Mutating a minibinder against Bacillus DoxX

The starting design was an 84-residue minibinder that laid three strands against a sheet of its target, DoxX from Bacillus, while a helix reached a neighboring target loop.

Target sequence: MNYKEKEFTLDLKEKIINIEQKLRNVSVQLLQKYAPLFVKKDMELFIELEKSKKDTFEIGYKSSILLAVTDAQGDMIDFYTIPIWECNRHFFGLPVSINLPGSKVMGELIDESEKDIQIELREHLEEFLELPD

Starting design: SADLFGKVEGNDISVLVRFRDEDGEERQQTHTFKNVPLEQLDVVYEELKDFVRDVLKDHPEDLEAILEKLRAFIERVKERMENQ

This is the structural model for those sequences.
């Protein structure tokens, strides 16, 4: 779901924060469920909600769910992210960090249900369990 | 200390930066570009350098090493794309 800057209302901000909180709760539940399986393979699982900035409508704000797996030495084996909300300035279809003439501020919000996100996360967790150790 | 991991999946380019915050806890931040053609790779590289600089703004001691890891990763991506 895409939003223009004029649509950055308090109601939208509250919607985004509520989705972030629900998906943070999903991340905690899945981590508790799956972490022991990775320990058996001498790996460590991380499932975290990332936020790159404090303000939901700040340009460059990104929230996402990170799945990551490390080996016994702490070296990264693989990772996967599901973006929740991204607020960026766009120029010719690319996010840019500076205010160029003709650029526009756009937001993109995850439009999958919590149930569908849980299914997607579980599918990736099962793939990670098949990684060689 | 800090580290950087790159991943290419199809034409999607992802970078994860791992660092230790002021409280000593491990933190990770990621940045992803979807459907990156070869001719846009230089733009993506510049944006990823800005991402790394922002993530590591409080860790200047790590910045040069992590920017070099990014450079090496982008060079491998470029070679892969040129050989397709």
């Amino acid at each position: 779901m895409n939003y223009k800057e004029k649509e950055f209302t308090l109601d939208l901000k509250e919607k985004i924060i509520n989705i972030e909180q629900k998906l943070r709760n999903v991340s905690v539940q899945l981590l508790q469920k799956y972490a022991p399986l990775f320990v058996k393979k001498d790996m460590e699982l991380f499932i975290e909600l990332e936020k790159s900035k404090k303000d939901t409508f700040e340009i460059g704000y990104k929230s996402s769910i990170l799945l990551a797996v490390t080996d016994a030495q702490g070296d990264m084996i693989d990772f996967y992210t599901i973006p929740i909300w991204e607020c960026n300035r766009h120029f010719f279809g690319l996010p840019v960090s500076i205010n160029l003439p003709g650029s526009k501020v756009m937001g993109e919000l995850i439009d999958e249900s919590e149930k569908d996100i849980q299914i997607e996360l579980r599918e990736h967790l099962e793939e990670f369990l098949e990684l060689p150790d | 200390s800090a580290d950087l991991f790159g991943k290419v999946e199809g034409n999607d380019i992802s970078v994860l930066v791992r660092f230790r915050d002021e409280d000593g806890e491990e933190r990770q931040q990621t940045h992803t570009f979807k459907n990156v053609p070869l001719e846009q790779l230089d733009v993506v590289y510049e944006e990823l350098k800005d991402f790394v600089r922002d993530v590591l703004k409080d860790h200047p001691e790590d910045l040069e090493a992590i920017l070099e890891k990014l450079r090496a990763f982008i060079e491998r991506v470029k070679e892969r794309m040129e050989n397709q």

The binder's Phe5, Ser14, Leu16 and Gln28 covered a hydrophobic patch formed by target Leu66, Met76 and Phe79. Around it, binder Lys7 paired with target Asp78, Arg18 hydrogen-bonded to the backbone of target Gly74, and Thr30 to target Glu50 and Lys62. The helix met the target loop from Leu94 to Ser97.

All structures and binding outcomes described here were computed, and none was measured. Each mutant was made from and compared with the reference, the best design up to that point. Mutated residues always belong to the binder.

Mutant 1. Changing histidine 31 to asparagine and valine 43 to arginine was predicted to leave binding essentially unchanged. Asn31, like the histidine, only grazed target Lys62, while Arg43 kept little of the valine's contact with target Leu94. That hydrophobic contact appeared dispensable, and the starting design remained the reference.

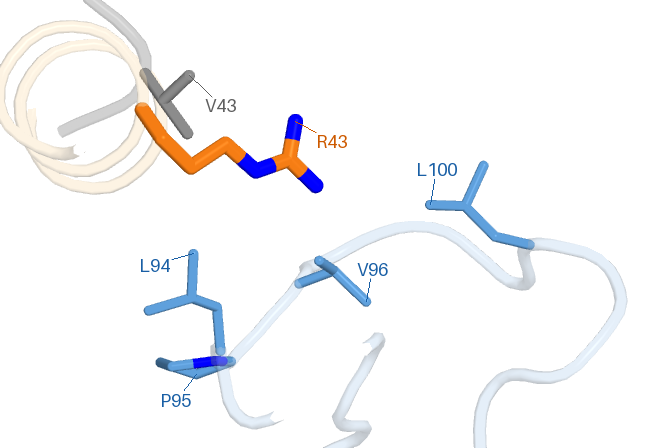
Valine 43 to arginine beside target Leu94, Pro95, Val96 and Leu100, with the old side chain gray, the new one orange and target residues blue. These views use one predicted model apiece and draw its polar contacts as dashes; the description keeps to bonds found in a majority of the models.

Mutant 2. Glutamine 28 to leucine, together with threonine 32 to serine, was predicted to stabilize the complex. Leu28 kept the contact with target Leu66 and added target Phe46, while position 32 stayed marginal. Binder Thr30 also reached target Leu66, though Asp50 lost its hydrogen bond to target Ser97. Replacing a polar amide among hydrophobic residues was the likelier source of the gain. This mutant became the reference.

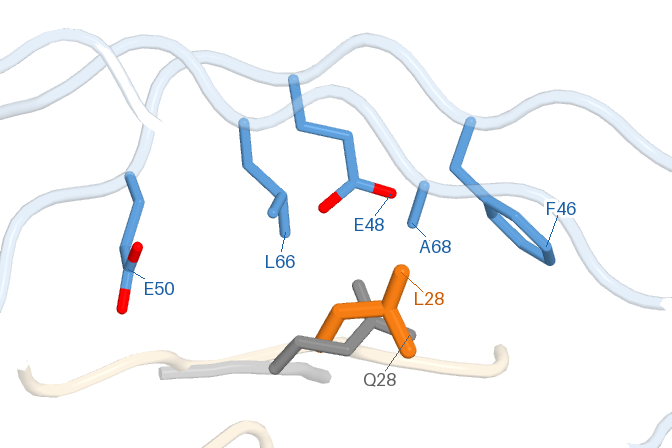
Glutamine 28 to leucine near target Phe46, Glu48 and Leu66.

Mutant 3. The mutations lysine 7 to isoleucine and serine 14 to glutamine were predicted to weaken binding. Ile7 still lay against target Phe79, but could form neither the lysine's salt bridge to target Asp78 nor its hydrogen bond to the Phe79 backbone. A new hydrogen bond from Gln14 to target Thr81 apparently did not compensate, and neither mutation was kept.

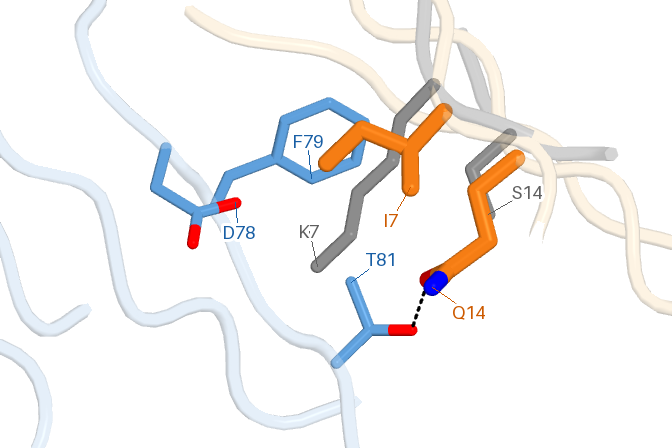
Lysine 7 to isoleucine and serine 14 to glutamine, with target Asp78, Phe79 and Thr81.

Mutant 4. With lysine 7 changed to glutamate and glutamate 47 to arginine, the complex was predicted to be greatly destabilized. The mutant could not be placed reliably on the target, so its contacts were unknown. In the reference, Lys7 paired with target Asp78 and Glu47 rested against target Ser97. An acid facing Asp78 plausibly caused repulsion, though Arg47 may have contributed. The pair was discarded.

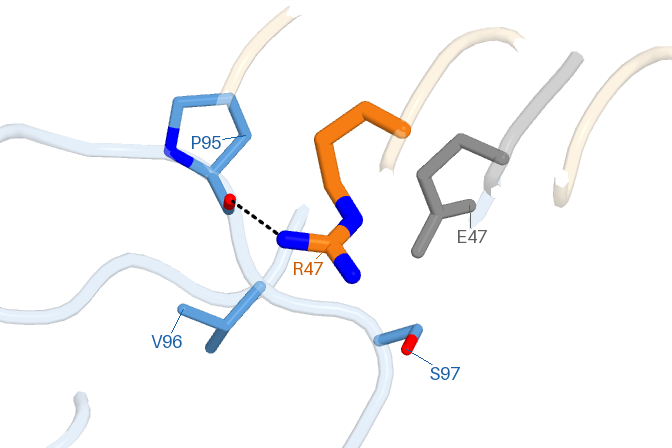
Glutamate 47 to arginine beside target Pro95, Val96 and Ser97.

Mutant 5. Leucine 28 to isoleucine with serine 32 to asparagine was predicted to destabilize the complex. Asn32 gained a hydrogen bond to target Thr81, but Ile28 touched target Leu66 without reaching Phe46, and binder Thr30 lost its contact with Leu66. Isoleucine branches closer to the backbone than leucine, so shape may have mattered as well as hydrophobicity. The reference stood.

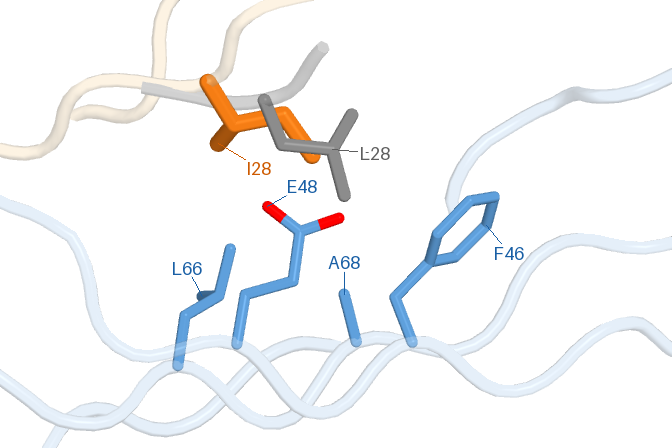
Leucine 28 to isoleucine near target Phe46, Leu66 and Ala68.

Mutant 6. Changing serine 14 to alanine and glutamate 47 to asparagine made little difference to predicted binding. Ala14 touched target Phe79 as the serine had, suggesting that the hydroxyl was unnecessary. Asn47 left target Ser97 and only brushed Pro95, and binder Val43 lost contact with target Leu94. These helix contacts seemed to contribute little here, and the reference was retained.

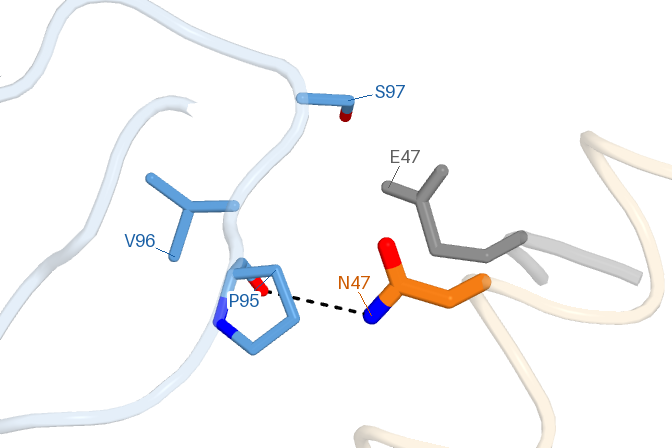
Glutamate 47 to asparagine beside target Pro95, Val96 and Ser97.

Mutant 7. Phenylalanine 5 to leucine, combined with leucine 28 to glutamate, was predicted to weaken binding. Leu5 kept target Met76 and added Phe79. Glu28, however, exchanged target Phe46 and Leu66 for Met76 and brought its negative charge near target Glu48. Binder Thr30 lost target Leu66, while Asp50 regained target Ser97. Repulsion and poorer hydrophobic packing at position 28 probably dominated, and the mutant was dropped.

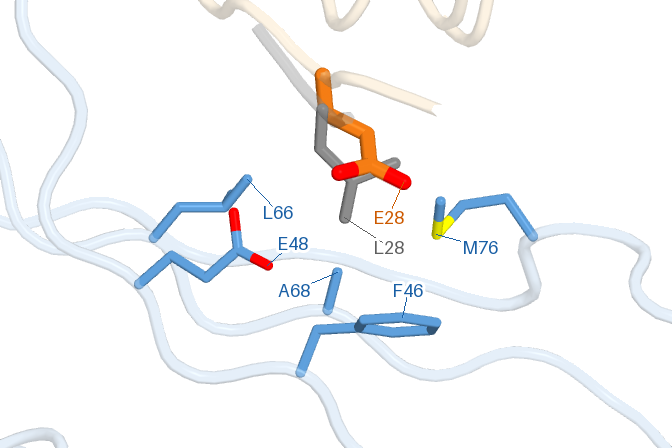
Leucine 28 to glutamate among target Phe46, Glu48, Leu66 and Met76.

Mutant 8. Replacing leucine 16 with alanine and arginine 18 with tyrosine was predicted to weaken binding severely. No dependable bound arrangement emerged. In the reference, Leu16 spanned target Leu66, Met76 and Phe79, and Arg18 bonded to the backbone of target Gly74. Alanine would be expected to leave a cavity at the center of the interface, although the two effects could not be separated. Both were rejected.

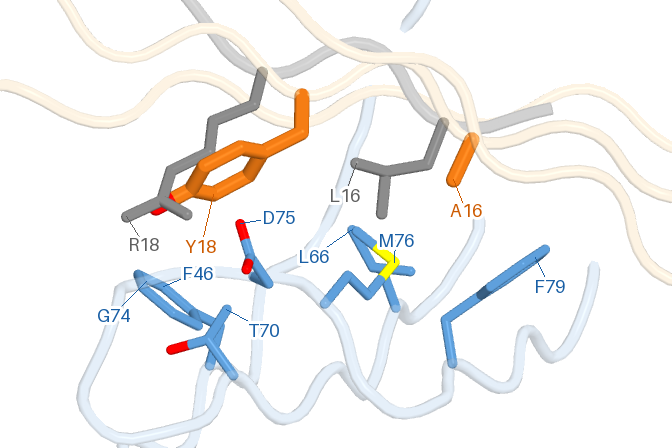
Leucine 16 to alanine and arginine 18 to tyrosine, with target Leu66, Gly74, Met76 and Phe79.

Mutant 9. Arginine 18 to tyrosine, this time with threonine 30 to glutamate, was predicted to destabilize the complex. Tyr18 lost the bond to target Gly74 and found no lasting partner. Glu30 formed a salt bridge with target Lys62, to which binder Ser32 also bonded. It still touched target Thr81 but gave up the hydrogen bonds to target Glu50 and the contacts with Leu66 and Phe79. The new ion pair apparently could not repay these losses, and the reference was unchanged.

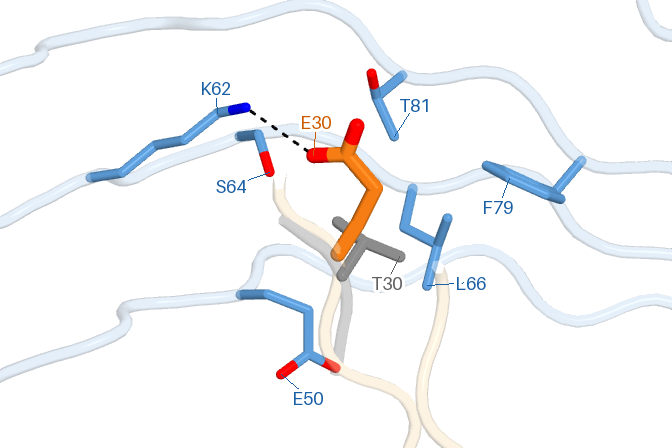
Threonine 30 to glutamate near target Glu50, Lys62 and Thr81.

Mutant 10. The combination of phenylalanine 5 to leucine and valine 43 to arginine was predicted to strengthen binding. Where the phenylalanine had touched only target Met76, Leu5 lay along Met76, Ile77, Asp78 and Phe79, and binder Asp3 and Arg18 also settled against Met76. Arg43 left target Leu94 and merely skimmed Val96 and Leu100. The closer fit around Leu5 was the more plausible cause, though neither mutation was tested alone. Both entered the new reference.

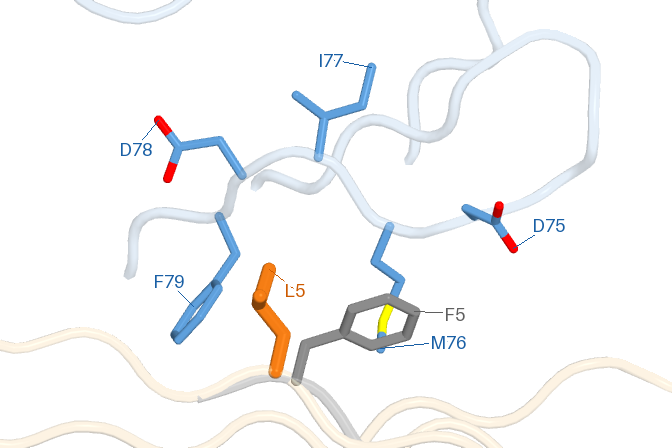
Phenylalanine 5 to leucine along target Met76, Ile77, Asp78 and Phe79.

Mutant 11. Serine 14 to glutamate and glutamate 47 to aspartate were together predicted to leave stability about the same. Glu14 kept target Phe79 and added a hydrogen bond to Thr81, whereas the shorter Asp47 lost the hydrogen bonds to target Ser97. Binder Ser32 replaced Thr30 as a partner of target Lys62. Gains and losses may have balanced, and the mutations were not adopted.

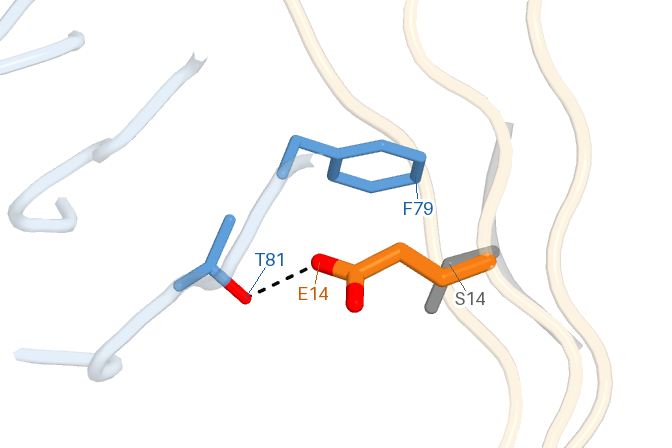
Serine 14 to glutamate beside target Phe79 and Thr81.

Mutant 12. Changing lysine 7 to leucine and phenylalanine 33 to asparagine was predicted to destabilize the complex sharply. The mutant's position on the target was too uncertain to assign contacts. Leucine could not have supplied the lysine's polar bonds to target Asp78 and Phe79. Phe33 had only grazed target Pro95, but may have supported the binder's own fold. The reference was kept.

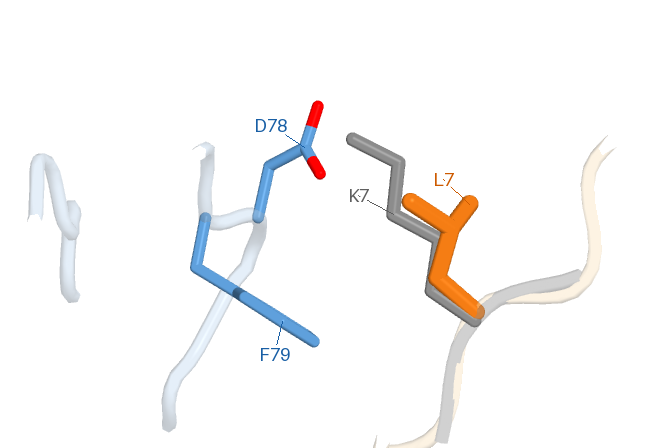
Lysine 7 to leucine, laid onto the reference's pose, with target Asp78 and Phe79.

Mutant 13. Arginine 18 to histidine with glutamate 47 to asparagine was predicted to weaken binding. His18 stayed against target Met76 but lost the bond to the Gly74 backbone, and Asn47 no longer bonded to target Ser97. Binder Asp3 lost target Met76, and Thr30 its bond to target Lys62. Since Asn47 had been tolerated in mutant 6, losing the arginine was the likelier cause. Neither change was retained.

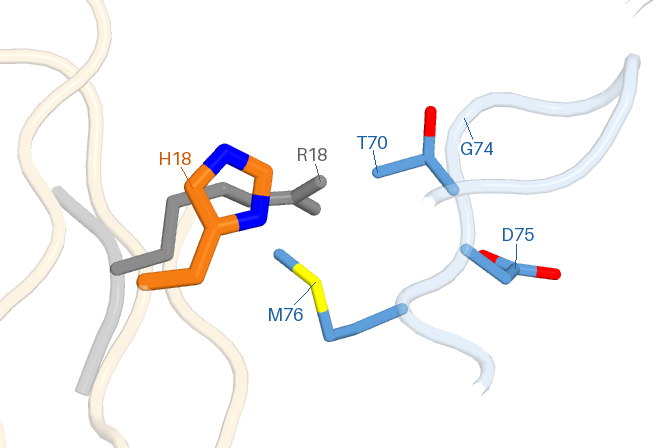
Arginine 18 to histidine near target Gly74, Asp75 and Met76.

Mutant 14. Mutating arginine 18 to asparagine and histidine 31 to tryptophan was predicted to destabilize the complex. Trp31 made fuller contact with target Lys62, but Asn18 touched target Met76 without bonding to Gly74. Binder Asp3 and Thr30 suffered the same losses as in mutant 13. Arginine's reach and hydrogen-bond donors seemed hard to replace, and the reference stood.

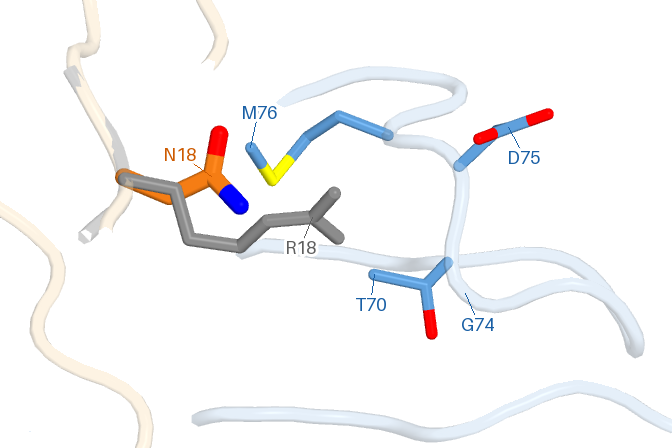
Arginine 18 to asparagine near target Gly74, Asp75 and Met76.

Mutant 15. Threonine 30 to serine, paired with histidine 31 to asparagine, was predicted to strengthen binding greatly. Ser30 kept the hydrogen bonds to target Glu50 and the contact with Leu66, but released Lys62, Phe79 and Thr81. Asn31 now bonded to target Lys62, and binder Ser32 bonded to both Lys62, through its backbone, and Thr81. Binder Leu28 shifted from target Leu66 to Met76, and Leu5 left target Asp78. Asn31 had brought no evident gain in mutant 1, so the smaller serine may have let the strand settle and form these bonds together. This mutant became the reference.

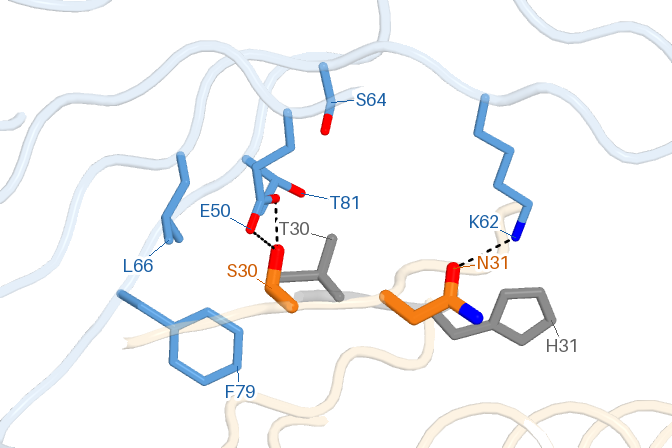
Threonine 30 to serine and histidine 31 to asparagine, with target Glu50, Lys62, Leu66 and Thr81.

Mutant 16. Lysine 7 to glutamate with arginine 43 to threonine was predicted to weaken binding markedly. Glu7 still touched target Phe79 but lost the bond to its backbone, and faced target Asp78 with a matching charge. Thr43 lost the hydrogen bond that Arg43 by then made to the backbone of target Pro95. Binder Ser32 also released target Thr81, although Glu47 gained a bond to the backbone of target Ser97. The charge reversal probably cost most, and the pair was rejected.

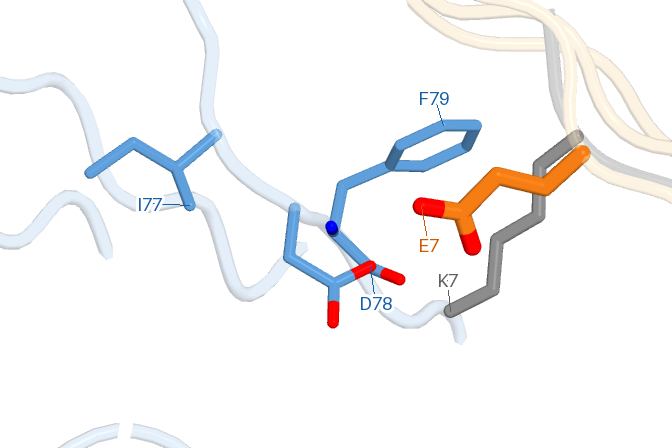
Lysine 7 to glutamate beside target Ile77, Asp78 and Phe79.

Mutant 17. Changing phenylalanine 33 to glycine and glutamate 47 to serine was predicted to destabilize the complex greatly. Phe33 had only brushed target Lys62 and Glu47 had bonded to target Ser97; neither replacement held a persistent contact, and binder Ser32 lost target Thr81. These modest losses did not readily explain so large an effect. Glycine may have loosened the strand carrying residues 30 to 32. The reference was retained.

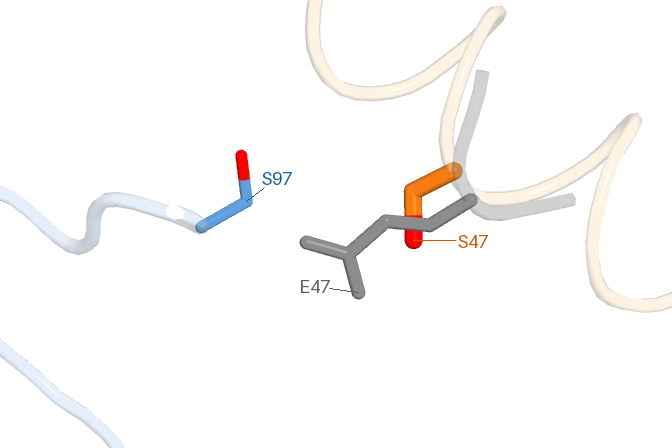
Glutamate 47 to serine beside target Ser97.

Mutant 15 was the best design overall and was predicted to bind far more strongly than the start, with a confidently modelled interface. It carried Leu5, Leu28, Ser30, Asn31, Ser32 and Arg43.

Final design: SADLLGKVEGNDISVLVRFRDEDGEERLQSNSFKNVPLEQLDRVYEELKDFVRDVLKDHPEDLEAILEKLRAFIERVKERMENQ

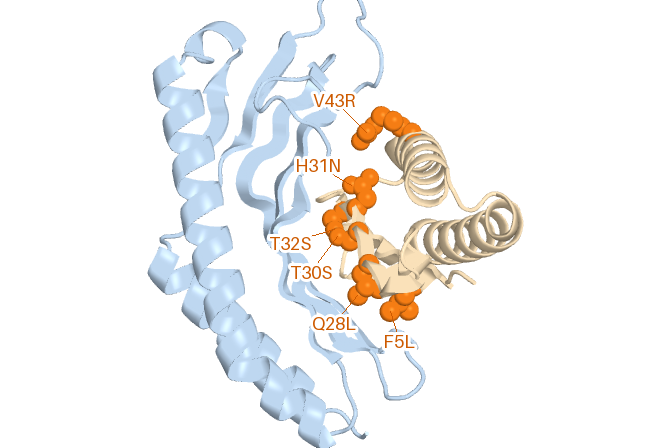
The final complex, with the target pale blue, the binder pale orange and side chains that differ from the start as orange spheres.

Because mutations came in pairs, preferences at single positions remained inferences. The predictions favored leucines at binder positions 5, 16 and 28, covering target Phe46, Leu66, Met76 and Phe79. Around these they favored lysine at 7 for target Asp78 and the Phe79 backbone, arginine at 18 for the backbone of target Gly74, and small polar residues at 30 to 32 for target Glu50, Lys62 and Thr81. Binder positions 14, 43 and 47 appeared more tolerant. The predictions argued against acids at 7, 28 or 30, a hydrophobic residue at 7, isoleucine at 28, shrinking Leu16, and replacing Arg18 or Phe33.